Client: A leucine stands next to an arginine on one loop of my target, a plasmid stabilization protein from Actinomycetes, and my nanobody is modelled against that patch.

The target sequence: MSDWTWEYLPDAENVVGGLDPQIKHDVERLAQRLADAAAVKYLGDPPIHESGVSRLLDHAEGRLIVWYQEHRRLTTVLIIRVQHWPESDAP

The starting nanobody: EVQLVESGGGVVQPGGSLRLSCVASRIDFSLLFMAWYRQTPGNQRDWLATISNRGRIAYADSVKGRFTVSRDNAKNTVYLQMNSLRPEDTALYYCRDDIFDYWGQGTLVTVSS

Structure prediction before any mutation:
């Protein structure tokens, strides 16, 4: 089991408040996978330098891009921004 | 520009208590994960505690049980309550914003009989 969790920064309303419920669910499933991945990435508990917060990272999946940071001292993935883009050939 | 200003440092006897404050200005405090560090001459800054914008907290083992971090979002302020102080707690204490990497200038704590 991973000790890593995830949160929206500053909160869900600011990050995903305007998105359809299905897109929000997609974001939250992705966020959990990013937290699980961070738990694996930091196995062995390598030394923490400075704040223990990663540079700004992004993950693109389908029509979503999610920007996030990994906070090692709190074992938390911080979801900062989400972009959902339209299909280029929408009916 | 963004400023973090620590206060509350001073001289205290071993076993005493002290509360430090750090006020953030010119930034949305709800975005900030605030942390406390300390530094002695010739050494790197040691991490002490972090508090998320929502109140999740982590402590360094060296201060767990003696120090308590808290925040008051209405006052844009983070606090460090230090109890059972020891001479080895003598240091320059800094607050930091972990998300945007802003530092305060520090407040000096001296624990001496």

Consultant: The structures and outcomes here all come from a computational model, so they are plausible but untested. Numbering runs sequentially along each chain, with no antibody scheme. Each mutant is compared with the template, meaning the best design so far.

Client: What does threonine in place of Asp98 do, in the binder's CDR3? The aspartate rests against the target's Ser51 and hydrogen-bonds to its His71.

Consultant: Predicted binding is weaker, and the mutant has no reliable placement on the target. Threonine is uncharged, so the acidic group may matter here.

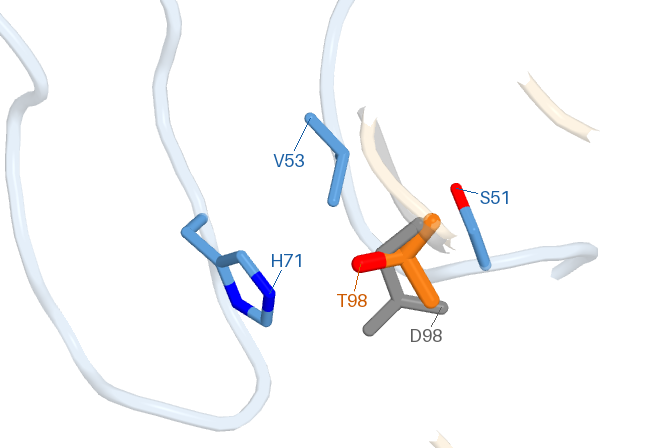
Threonine (orange) in place of Asp98 (gray), with the target's Ser51, Val53 and His71 in blue. Here and below, any dashes link polar atoms that lie close in one sampled model; only those that persist from model to model count as bonds in the text.

Client: How about methionine in place of Ser52, a CDR2 residue that only grazes the target's Leu74?

Consultant: That is expected to reduce affinity sharply. No convincing complex emerges, perhaps because the long side chain has too little room.

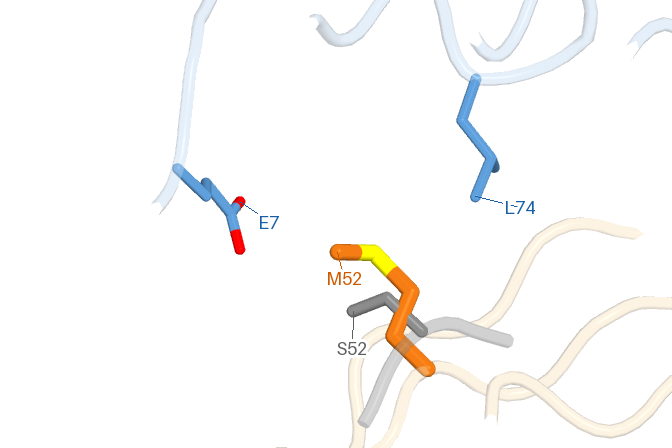
Methionine in place of Ser52, with the target's Glu7 and Leu74.

Client: And valine in place of Ser52, at that same light contact?

Consultant: It too is predicted to bind much worse, with its position uncertain. Even modest bulk, or losing the hydroxyl, seems costly.

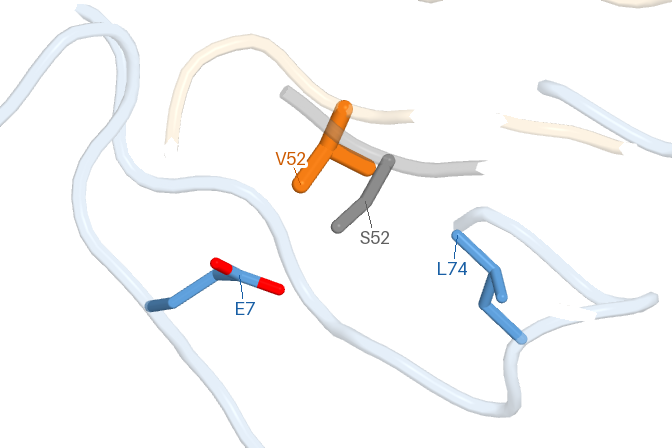
Valine in place of Ser52, with the target's Glu7 and Leu74.

Client: What about arginine in place of Asp98, the binder residue touching the target's Ser51 and His71?

Consultant: Predicted binding is far weaker, and the model finds no dependable fit. Reversing the charge costs more than removing it, which suggests a preference for an acid, though arginine's size may contribute.

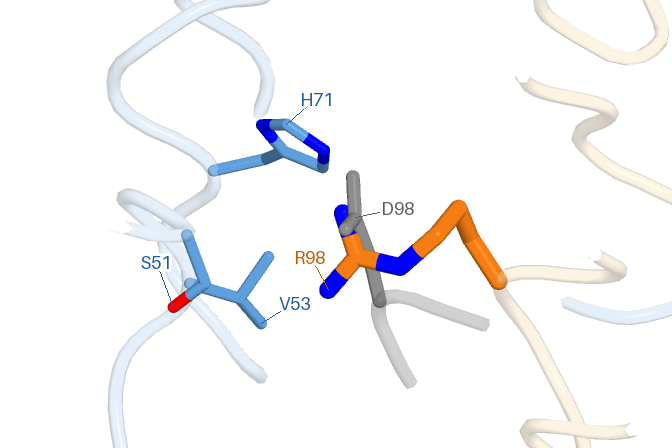
Arginine in place of Asp98, with the target's Ser51, Val53 and His71.

Client: In CDR1, the binder's Phe33 lies against the target's Leu9, His71, Leu74 and Leu78. What happens with tryptophan in place of Phe33?

Consultant: It is expected to enhance affinity, and this mutant becomes the template. Tryptophan keeps His71, Leu74 and Leu78 and exchanges Leu9 for Thr76. Its broader ring probably covers this largely nonpolar patch better. The binder's Arg56 and Ala58 take over from its Thr50 in packing on the target's Leu74, while Asp98 shifts from the target's Ser51 to Val53.

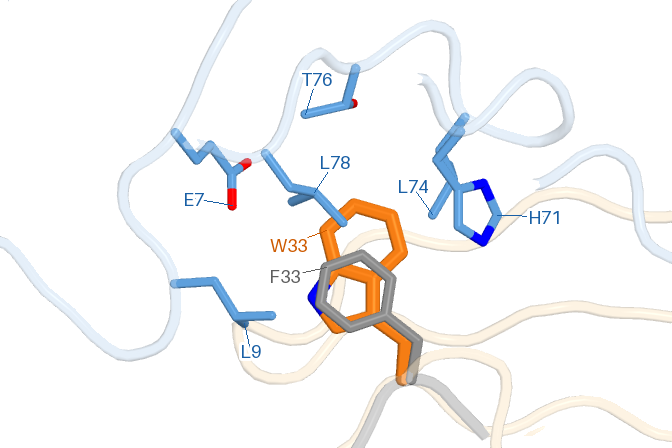
Tryptophan in place of Phe33, with the target's Leu9, His71, Leu74, Thr76 and Leu78.

Client: The binder's Arg56, in CDR2, forms a salt bridge with the target's Glu7, packs on Leu74, and hydrogen-bonds to Thr76 and the Leu74 backbone. What of tyrosine in place of Arg56?

Consultant: The mutation is predicted to be very harmful, leaving no trustworthy arrangement of the chains. Tyrosine cannot form the salt bridge or donate several hydrogen bonds at once, which likely explains the loss.

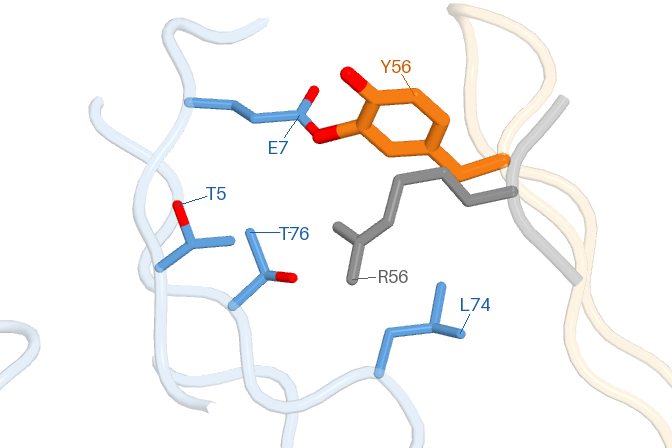
Tyrosine in place of Arg56, with the target's Glu7, Leu74 and Thr76.

Client: And isoleucine in place of Leu31, which sits against the target's Pro10 from CDR1?

Consultant: This mutant is predicted to bind better and is the new template. Isoleucine still meets Pro10, and the binder's Arg56 actually loses its bond to the target's Leu74 backbone, so the contacts don't explain the gain.

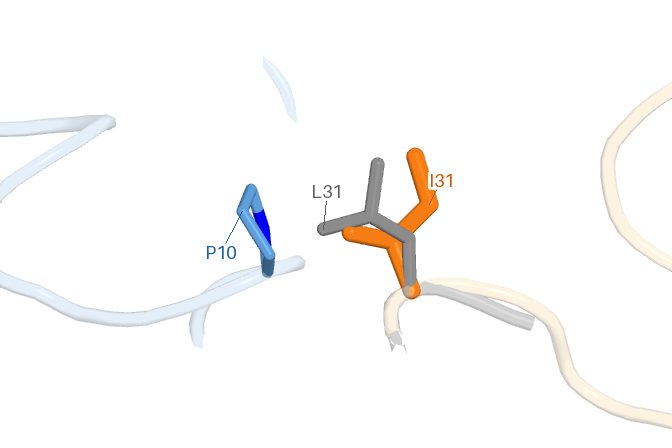
Isoleucine in place of Leu31, with the target's Pro10.

Client: The binder's Ile99, in CDR3, leans on the target's Leu9. What does glycine in place of Ile99 do?

Consultant: Expect affinity to be greatly reduced. Glycine leaves Leu9 and merely brushes the target's Gln69, while the binder's Asp98 loses its bond to His71. Removing the side chain sacrifices nonpolar packing and may loosen the loop.

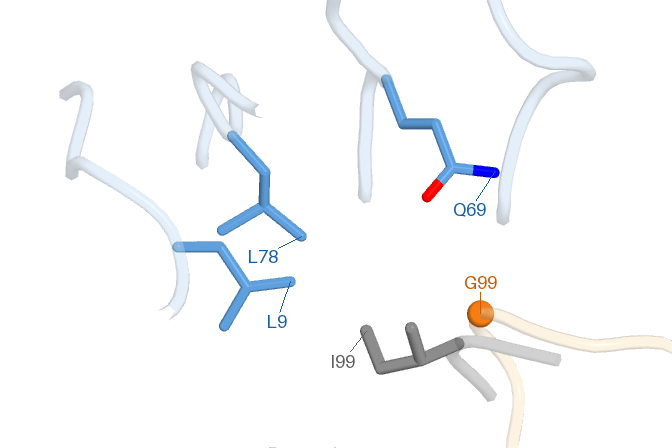
Glycine in place of Ile99, with the target's Leu9, Gln69 and Leu78.

Client: What about serine in place of Trp33, whose ring covers the target's His71, Leu74, Thr76 and Leu78?

Consultant: Predicted binding is much weaker, and the docking becomes unreliable. A small polar residue presumably leaves a gap in the middle of the interface.

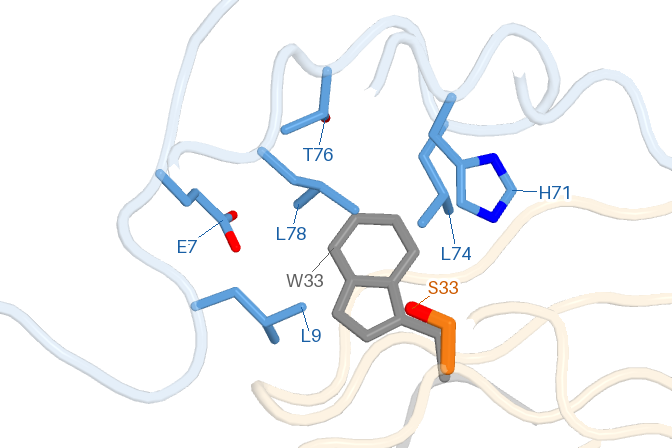
Serine in place of Trp33, with the target's His71, Leu74, Thr76 and Leu78.

Client: And arginine in place of Ser52, where the binder just skims the target's Leu74?

Consultant: It is predicted to be strongly harmful. The arginine does form a salt bridge with the target's Glu7, and the binder's Trp33 and Tyr37 gain contacts. But its Arg56 loses the Leu74 packing and Thr76 bond, and its Asp98 leaves Val53. The added bulk seems to displace more valuable interactions.

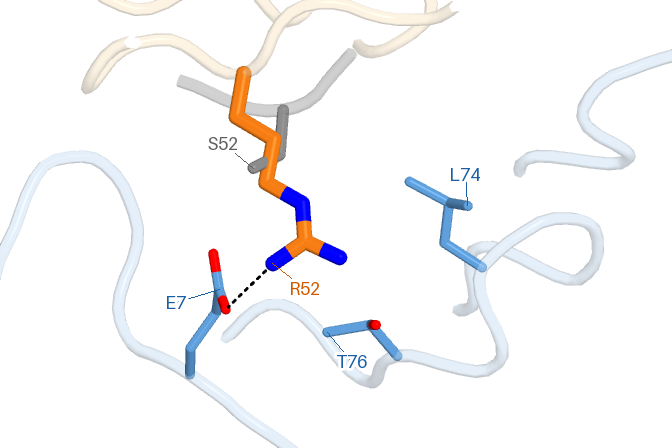
Arginine in place of Ser52, with the target's Glu7, Leu74 and Thr76.

Client: The template's Asp98 packs on the target's Val53 and hydrogen-bonds to His71. How does glutamate in place of Asp98 fare?

Consultant: Predicted binding is stronger, so glutamate joins the template. It keeps Val53 but drops the His71 bond, which therefore looks dispensable. The binder's Arg96 now hydrogen-bonds to the target's Ser51, and its Tyr37 to that serine's backbone. Keeping the charge on a longer side chain may help these neighbors settle against the target's loop.

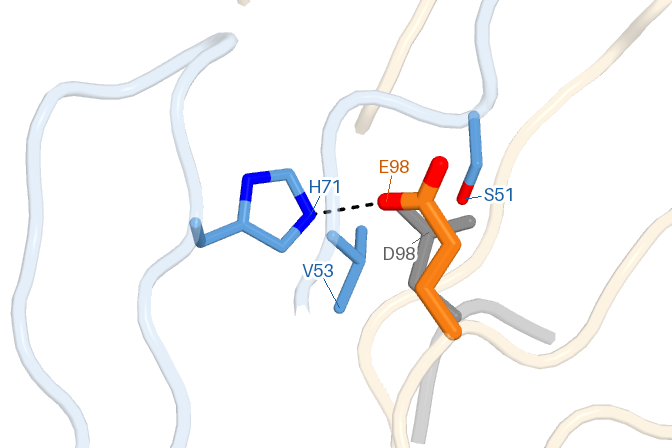
Glutamate in place of Asp98, with the target's Ser51, Val53 and His71.

Client: What of valine in place of Ile57, a CDR2 residue at the fringe of the target's Leu74?

Consultant: That mutant is predicted to bind worse. Valine makes the same marginal contact, so the interface offers no clear reason.

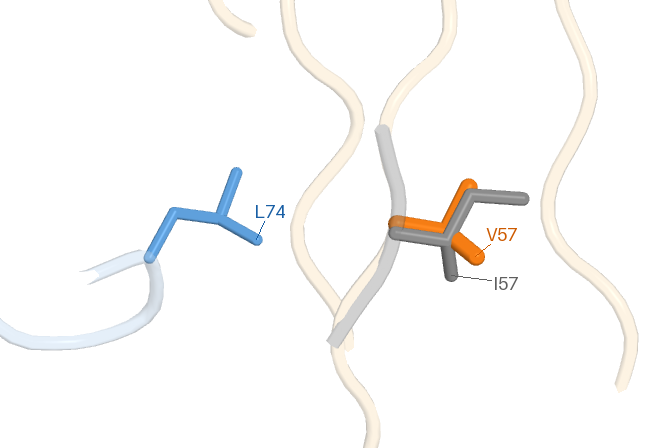
Valine in place of Ile57, with the target's Leu74.

Client: With Glu98 in the template, how does arginine in place of Ser52 do? The serine still hardly meets the target's Leu74.

Consultant: Again it is expected to reduce affinity severely, this time without a credible bound structure. Every replacement here is larger than serine, which points to limited space.

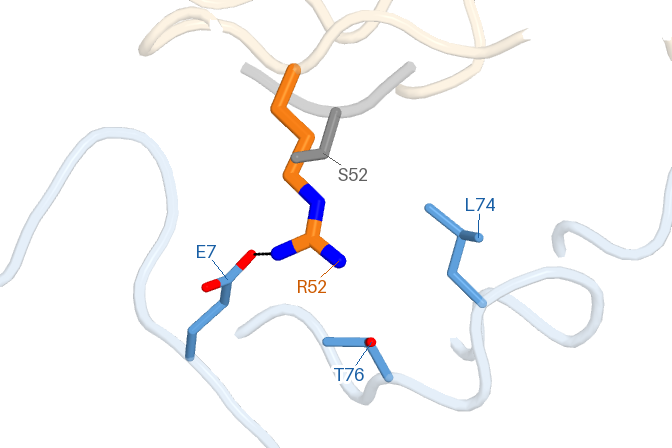
Arginine in place of Ser52 alongside the binder's Glu98, with the target's Glu7, Leu74 and Thr76.

Client: And tyrosine in place of Trp33, on the target's patch of His71, Leu74, Thr76 and Leu78?

Consultant: It is predicted to bind far worse. Tyrosine trades Thr76 for Leu9 and hydrogen-bonds to the target's Glu7, while the binder's Arg56 loses its salt bridge to that glutamate. The binder's Gln44 gains a bond to His49, but its Tyr37 and Ala58 lose their holds on Ser51 and Leu74. The smaller ring may cover less, and its hydroxyl may compete with Arg56.

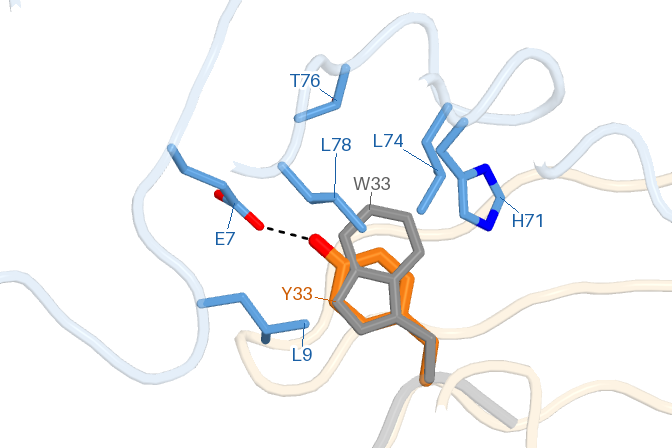
Tyrosine in place of Trp33, with the target's Glu7, Leu9, His71, Leu74, Thr76 and Leu78.

Client: What about valine in place of Ile31, the binder residue resting on the target's Pro10?

Consultant: The change is predicted to be harmful, although the Pro10 contact remains. Since isoleucine also beats leucine, both size and branching may count, but the contacts can't confirm that.

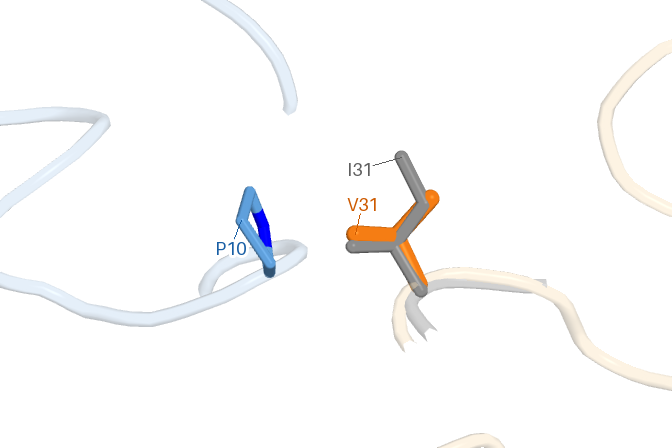
Valine in place of Ile31, with the target's Pro10.

Client: The binder's Ile99 packs on the target's Leu9, and its backbone hydrogen-bonds to Gln69. What does proline in place of Ile99 do?

Consultant: Predicted binding is far weaker. Proline touches both residues, but the hydrogen bond is gone. It has no backbone NH to donate, and its ring may distort the loop.

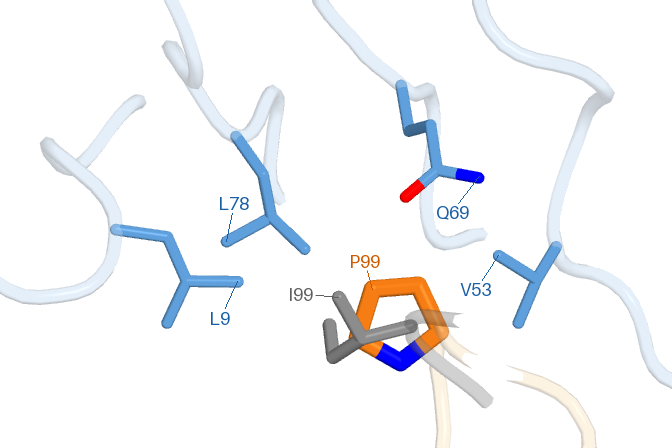
Proline in place of Ile99, with the target's Leu9 and Gln69.

Client: Which design comes out best overall?

Consultant: The template carrying Ile31, Trp33 and Glu98. It is predicted to bind far better than the starting nanobody, with a confidently modelled interface.

Its sequence: EVQLVESGGGVVQPGGSLRLSCVASRIDFSILWMAWYRQTPGNQRDWLATISNRGRIAYADSVKGRFTVSRDNAKNTVYLQMNSLRPEDTALYYCRDEIFDYWGQGTLVTVSS

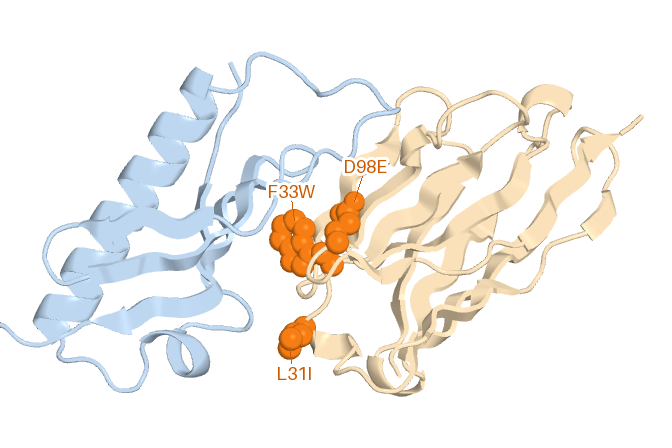
The final complex, with the target pale blue, the binder pale orange and the mutated side chains as orange spheres.

Client: So what does this target want from a binder?

Consultant: The predictions favor tryptophan at binder position 33, covering the target's His71, Leu74, Thr76 and Leu78, and arginine at 56, pairing with Glu7 and bonding to Thr76. They favor isoleucine at 31 against Pro10, glutamate at 98 against Val53, and isoleucine at 99 against Leu9, with its backbone bonded to Gln69.

Further modelled contacts go untested by mutation: the binder's Arg54 holds Glu7 and Pro10, its Tyr37 and Arg96 hold Ser51, and its framework Trp47 meets Ile48 and Arg73.

The predictions argue against enlarging the binder's Ser52, shrinking Trp33, trimming Ile31 or Ile57 to valine, giving up the charge at 56 or 98, and putting glycine or proline at 99.